# Designing a minibinder against a bacterial ATP-dependent zinc protease

The target is a bacterial ATP-dependent zinc protease, or possibly one domain of it, and the binder is a helical miniprotein of 72 residues.

Target sequence: MQATNLPLIGWRETLSLPDLGIPQIKVKIDTGAATSSIHAYDVQIFERAGKEIVRFEIHPIQHSKAEAKQVEIELLEHRLVRSSTGHATDRPVICTMAEIGGFRWPIELTLASRDSMGFRMLLGRQALRDHFWVDSAGSFLLSHPPKIRRKKKKKKRPRHPDGGSS

Starting binder sequence: MLERLIAEAKRLLEKYGDVSEREYFEFQMRLFFRRMRRAAEAGDEEQRREHEAEFMEYARELIEELRERESQ

This is the structural model for those sequences.
Amino acid sequence: MQATNLPLIGWRETLSLPDLGIPQIKVKIDTGAATSSIHAYDVQIFERAGKEIVRFEIHPIQHSKAEAKQVEIELLEHRLVRSSTGHATDRPVICTMAEIGGFRWPIELTLASRDSMGFRMLLGRQALRDHFWVDSAGSFLLSHPPKIRRKKKKKKRPRHPDGGSS
Amino acid sequence: MLERLIAEAKRLLEKYGDVSEREYFEFQMRLFFRRMRRAAEAGDEEQRREHEAEFMEYARELIEELRERESQ
Repeated sequence: MQATNLPLIGWRETLSLPDLGIPQIKVKIDTGAATSSIHAYDVQIFERAGKEIVRFEIHPIQHSKAEAKQVEIELLEHRLVRSSTGHATDRPVICTMAEIGGFRWPIELTLASRDSMGFRMLLGRQALRDHFWVDSAGSFLLSHPPKIRRKKKKKKRPRHPDGGSS
Repeated sequence: MLERLIAEAKRLLEKYGDVSEREYFEFQMRLFFRRMRRAAEAGDEEQRREHEAEFMEYARELIEELRERESQ
């Protein structure tokens, strides 16, 4: 037992996946899962320069294709993942950086074929171990709630139109 | 040479690295060994050498960075 002063993470947060180009995605902290997962669309695997590459699409906004992001990243492995009903599926696994509240660290992330109860992403024990203690009563302790994309009315400029020429 | 480089990187990471840096190196090793296994299965010696050189370059840069921390 080495970790005595770990930051608290809530049961849900938002985080970024900078190497995947995702600045914000809502995540459920799931201590019942060994490995993190993310819902991915159109998963394709191919070889490039002697490396196995997985290409897929992530939809960070729940129930929306807003801010959908196509990603290519090297495959870490294929993993057999069993559902609560005992059905096993072969899922691609990647390694990528996760970032929340100034903490940045690498995680394993499986590519799932469907959502997990209103969350595109789950953060499992592999990603939590040695990094966070979980506060099951807390939300967004290290992050901010998802932004609501009401209207992207661009026009909004600062009160300082010339910004002080320098 | 490769084995010594890996051992040195691990030694310095244990002493001067944080948890995230040690995890990152472990992931880079897993990717590297996967690339090497695939090159071997394909019988592609040139690709094997390229993967090895790429990993060794990364490892040397990491060692240099960690040694700077040692001298501080």

The site lies mostly on the target's β-strands. It includes a largely nonpolar patch around L76, C95, W105 and P106, acidic residues such as E52, E74 and E108, and the loop residues G50 and H131. The binder's helix 2 lies across this surface, while helix 3 approaches target G50 and K51.

All structures and outcomes here come from computed predictions, not from measurements of binding. Each variant makes one change to the best design so far.

## Helix 2 across the site

Problem: Binder V19, in helix 2, rests against target H131. What does V19P do?

Solution: It is expected to hurt badly, and no reliable binding pose emerges. Proline lacks a backbone amide hydrogen and restricts backbone geometry, so it may disturb this end of the helix. V19 stays.

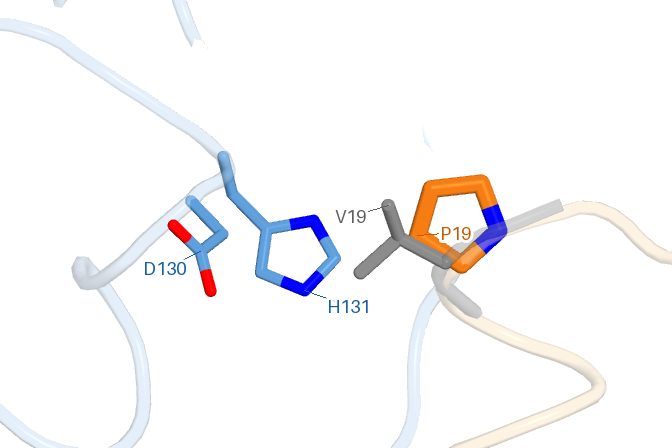
V19P laid onto the earlier pose near target D130 and H131, with the old side chain gray, the new one orange and target residues blue. Each close-up shows one of several predicted models, with close polar atoms joined by dashes; only those that persist from model to model count as bonds in the text.

Problem: Binder S20 hydrogen-bonds to the backbone of target R104 and touches W105. How does S20V fare?

Solution: This change is expected to help. Valine gives up the hydrogen bond but keeps the contact with W105, where its nonpolar surface probably suits the indole ring better. The S20V variant becomes the best design so far.

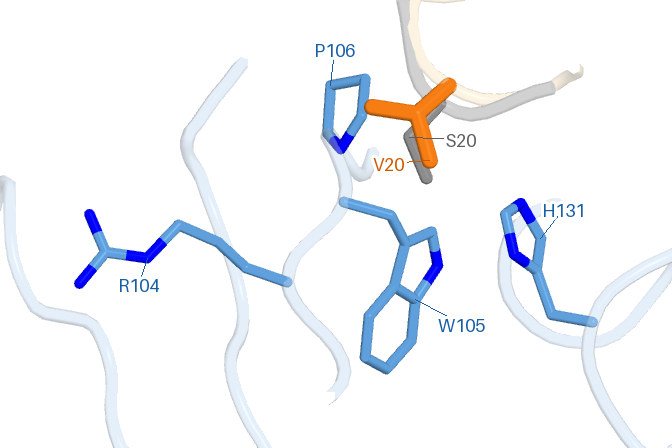
S20V beside target R104, W105, P106 and H131.

Problem: Binder F27 lies against target L76, C95, P106, I107 and E108. What follows from F27L?

Solution: Leucine is expected to hurt. It still meets C95, P106 and E108 but loses L76 and I107, suggesting that it is too small to span the patch. F27 is kept.

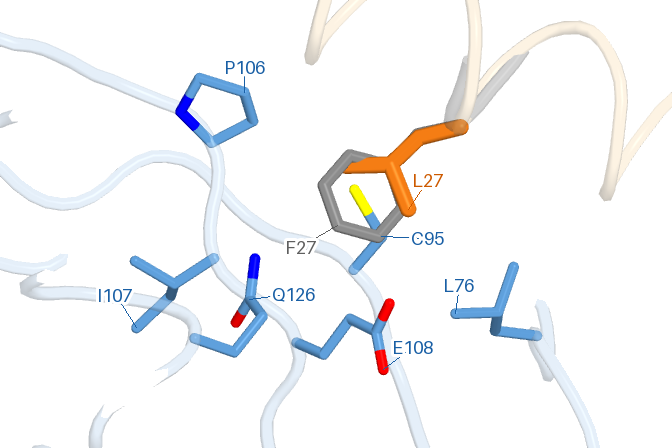
F27L among target L76, C95, P106, I107 and E108.

Problem: Binder R35 forms a salt bridge with target E74 and lies against both E74 and the similarly charged K51. How does R35Q compare?

Solution: The change is expected to hurt, so R35 remains. Glutamine touches E74 and hydrogen-bonds to it, but the salt bridge and K51 contact disappear. Those losses apparently outweigh any relief from repulsion.

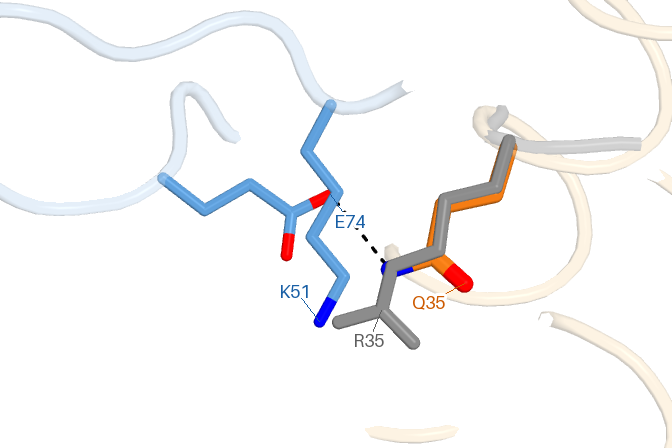
R35Q next to target K51 and E74.

Problem: Binder L31 sits against target E74 and L76. What happens with L31Y?

Solution: Tyrosine is expected to hurt severely, and the binder can no longer be placed with confidence. Its larger, rigid ring may not fit the space that leucine fills. L31 stays.

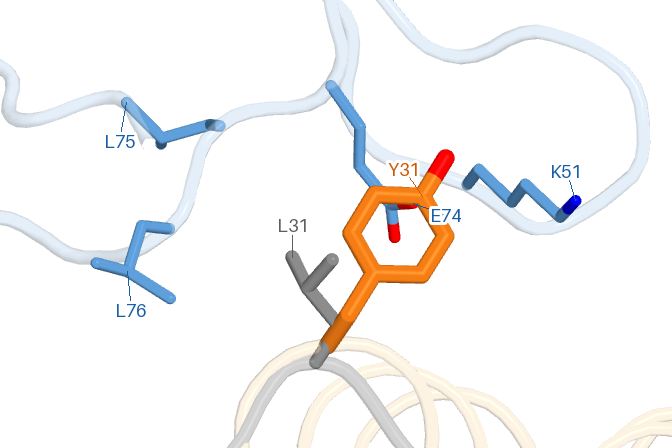
L31Y overlaid on the earlier pose, with target K51, E74, L75 and L76.

Problem: Return to binder R35, which touches target K51 and pairs with E74. What about R35I?

Solution: This is expected to hurt greatly and is not kept. There is no dependable pose to inspect, but a short, branched hydrocarbon cannot offer E74 a polar partner, which may explain why it fares worse than glutamine.

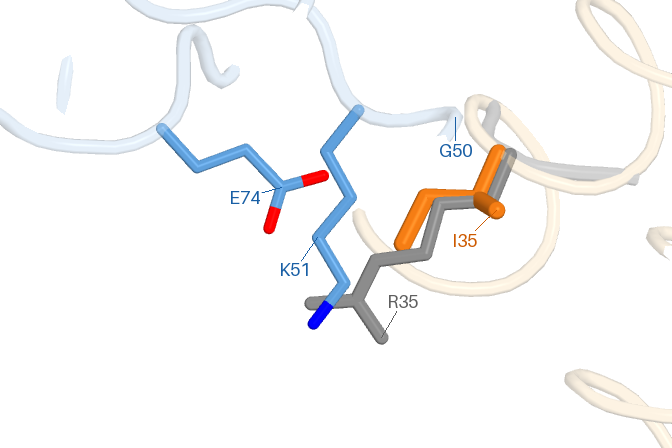
R35I placed on the earlier pose near target G50, K51 and E74.

## Around target H131 and L76

Problem: Binder E23 touches target P106 and H131 and hydrogen-bonds to the histidine. What does E23T do?

Solution: It is expected to make little difference. Threonine keeps P106 and loses H131, while binder V20 gains a contact with target F103. Either the hydrogen bond contributes little or the new contact offsets its loss. The best design so far retains E23.

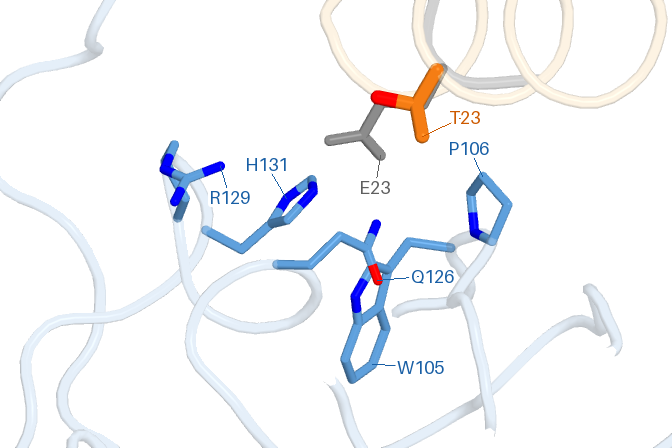
E23T with target W105, P106, Q126, R129 and H131.

Problem: Binder R30 leans on target L76 and forms salt bridges with E77 and E108, close to the positive R79. How does R30S turn out?

Solution: Serine is expected to hurt. It only grazes L76 and makes neither salt bridge, so arginine's reach and charge seem worth the proximity to R79. R30 stays.

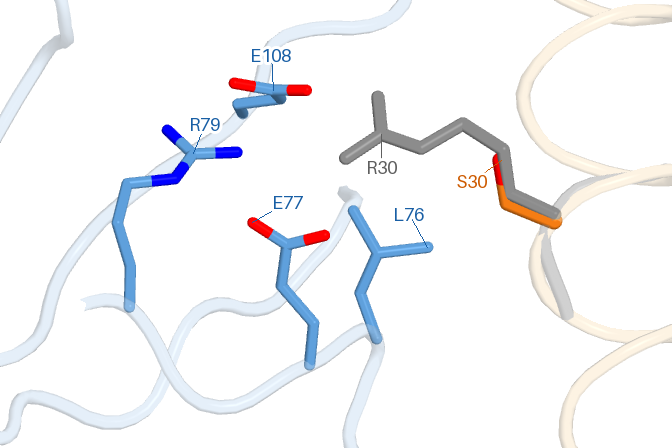
R30S facing target L76, E77, R79 and E108.

Problem: Binder V19 contacts target H131. What is the effect of V19Q?

Solution: The expected effect is about neutral, and V19 is retained. Glutamine also rests on H131. This tolerance suggests that proline's trouble at this position comes from the backbone more than from the loss of valine.

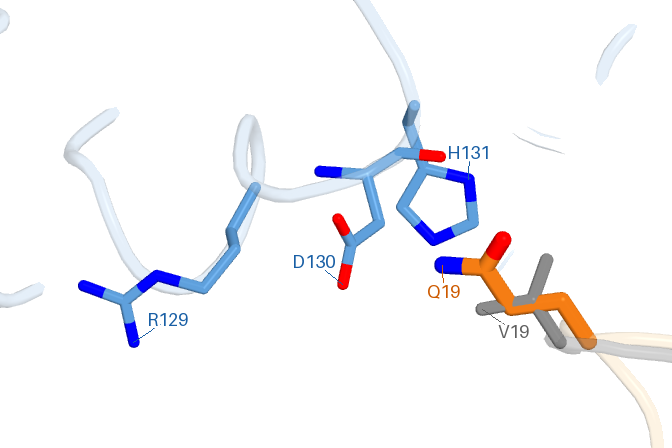
V19Q near target R129, D130 and H131.

Problem: Consider binder L31 again, against target E74 and L76. How does L31M fare?

Solution: Methionine is expected to hurt and is not adopted. It makes only glancing contact with both residues, perhaps because its slender, flexible chain fills the space less snugly.

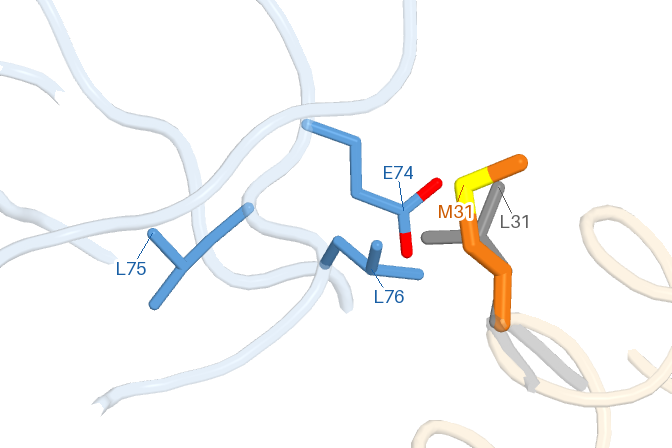
L31M beside target E74, L75 and L76.

Problem: L31I puts an isomer of leucine at the same contact with target E74 and L76. What is the result?

Solution: It is expected to hurt, leaving L31 in place. Isoleucine scarcely reaches either residue, although binder R34 gains packing against target E52. With tyrosine and methionine also disfavored, leucine's particular shape appears to matter.

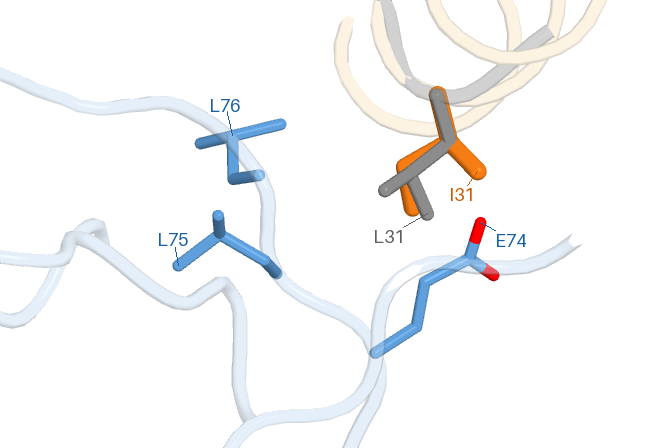
L31I beside target E74, L75 and L76.

## The G50–K51 edge and the nonpolar patch

Problem: Binder R35 lies against target K51 and makes its salt bridge with E74. What does the charge reversal R35D do?

Solution: The reversal is expected to hurt badly, and it yields no trustworthy pose. Aspartate could in principle attract K51, but it is short and probably repels E74. R35 is kept.

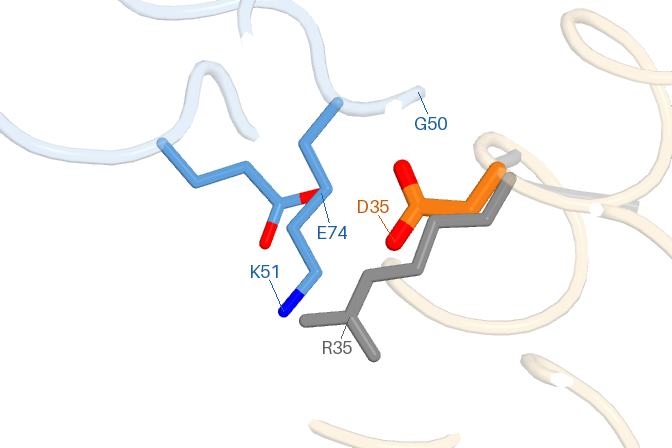
R35D superimposed on the earlier pose, with target G50, K51 and E74.

Problem: In helix 3, binder Q47 touches target G50. What comes of Q47Y?

Solution: Tyrosine is expected to hurt a great deal, leaving the binder's placement uncertain. The ring might crowd the target loop, though the original contact alone does not explain so large an effect. Q47 stays.

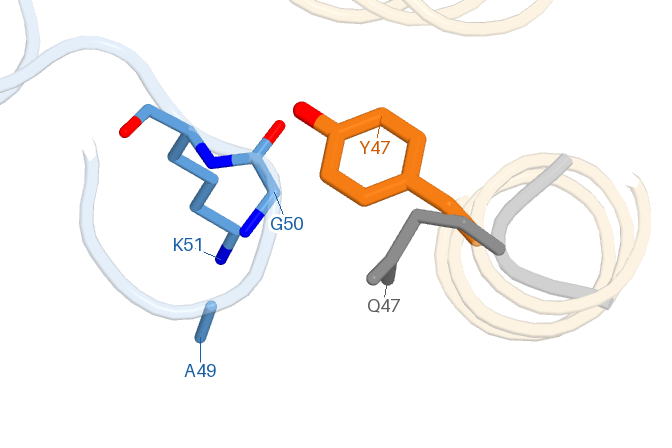
Q47Y laid onto the earlier pose near target A49, G50 and K51.

Problem: How does the design respond when binder R35, the partner of target E74 and neighbor of K51, undergoes R35P?

Solution: This change is expected to hurt severely and is discarded. Proline touches K51 but loses E74, and the binder shifts, separating its E23 from target P106 and its Q47 from target G50. A distorted helix 2 plausibly compounds the missing salt bridge.

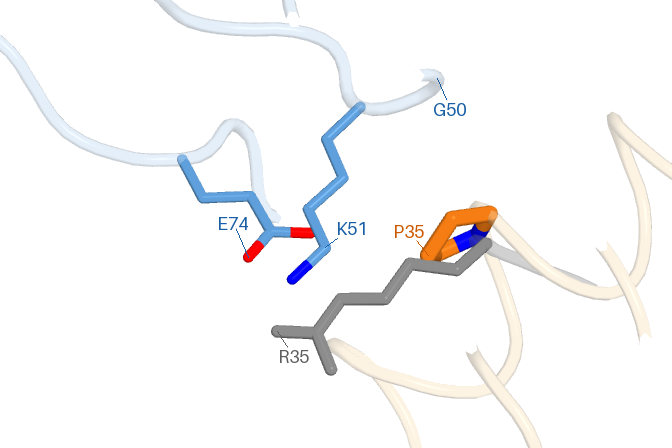
R35P with target G50, K51 and E74.

Problem: Binder F27 covers target L76, C95 and P106 through E108. What does F27P do?

Solution: Proline is expected to hurt greatly, and no convincing pose is found. It probably both uncovers the patch and disrupts the helix, which would make it costlier than leucine. F27 remains.

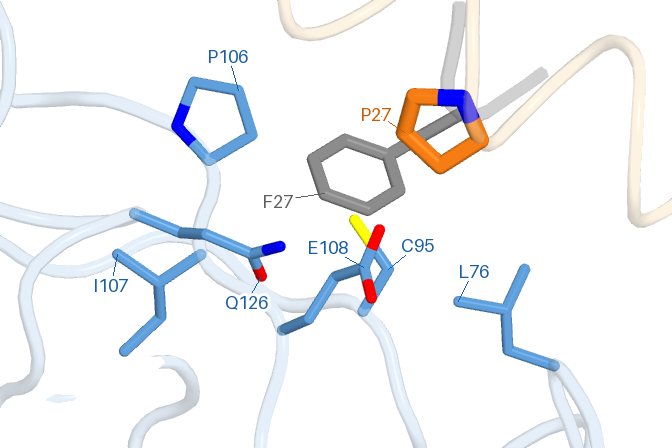
F27P overlaid on the earlier pose among target L76, C95, P106, I107 and E108.

Problem: In the best design so far, binder H51 of helix 3 touches target K51. How does H51F fare?

Solution: Phenylalanine is expected to help, and the change is carried forward. It lies against both G50 and K51 of the target, although binder E54 loses its salt bridge to that lysine. The nonpolar ring may cover the glycine backbone and lysine's hydrocarbon stem well enough to outweigh the loss.

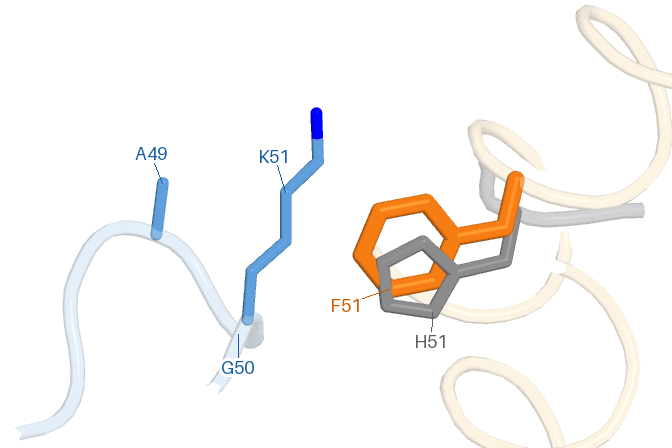
Binder change H51F beside target A49, G50 and K51.

## The whole interface

The best design overall combines S20V/H51F, and its predicted interface is far better than that of the starting design.

Final binder sequence: MLERLIAEAKRLLEKYGDVVEREYFEFQMRLFFRRMRRAAEAGDEEQRREFEAEFMEYARELIEELRERESQ

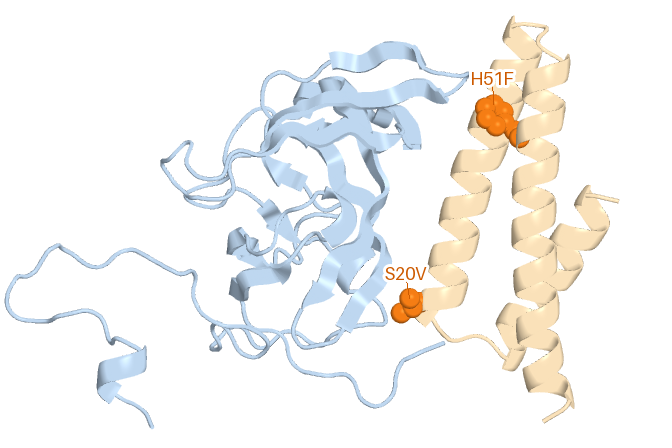
The whole final complex, with the target pale blue, the binder pale orange and the side chains changed by S20V/H51F as orange spheres.

The predictions favor an unbroken helix 2 with well-fitted nonpolar side chains. Binder F27 spans the patch from target L76 to P106, and leucine suits binder position 31 better than its isomer or the longer alternatives tried. At the edges, they favor valine at binder position 20 against target W105 and phenylalanine at position 51 against target G50 and K51, even at the cost of a polar interaction.

They also favor long, positive side chains facing the target's acids, with binder R30 reaching E77 and E108, and binder R35 reaching E74. Binder R34 and R38 add modelled salt bridges to target E52, and R38 to E47 as well, though no variant tests them. Binder positions 19 and 23 appear more tolerant, accepting glutamine and threonine respectively.

The changes to avoid, by these predictions, are proline in helix 2, tyrosine at binder positions 31 or 47, a smaller side chain at 27, and giving up arginine at 30 or 35 merely because a positive target residue lies nearby.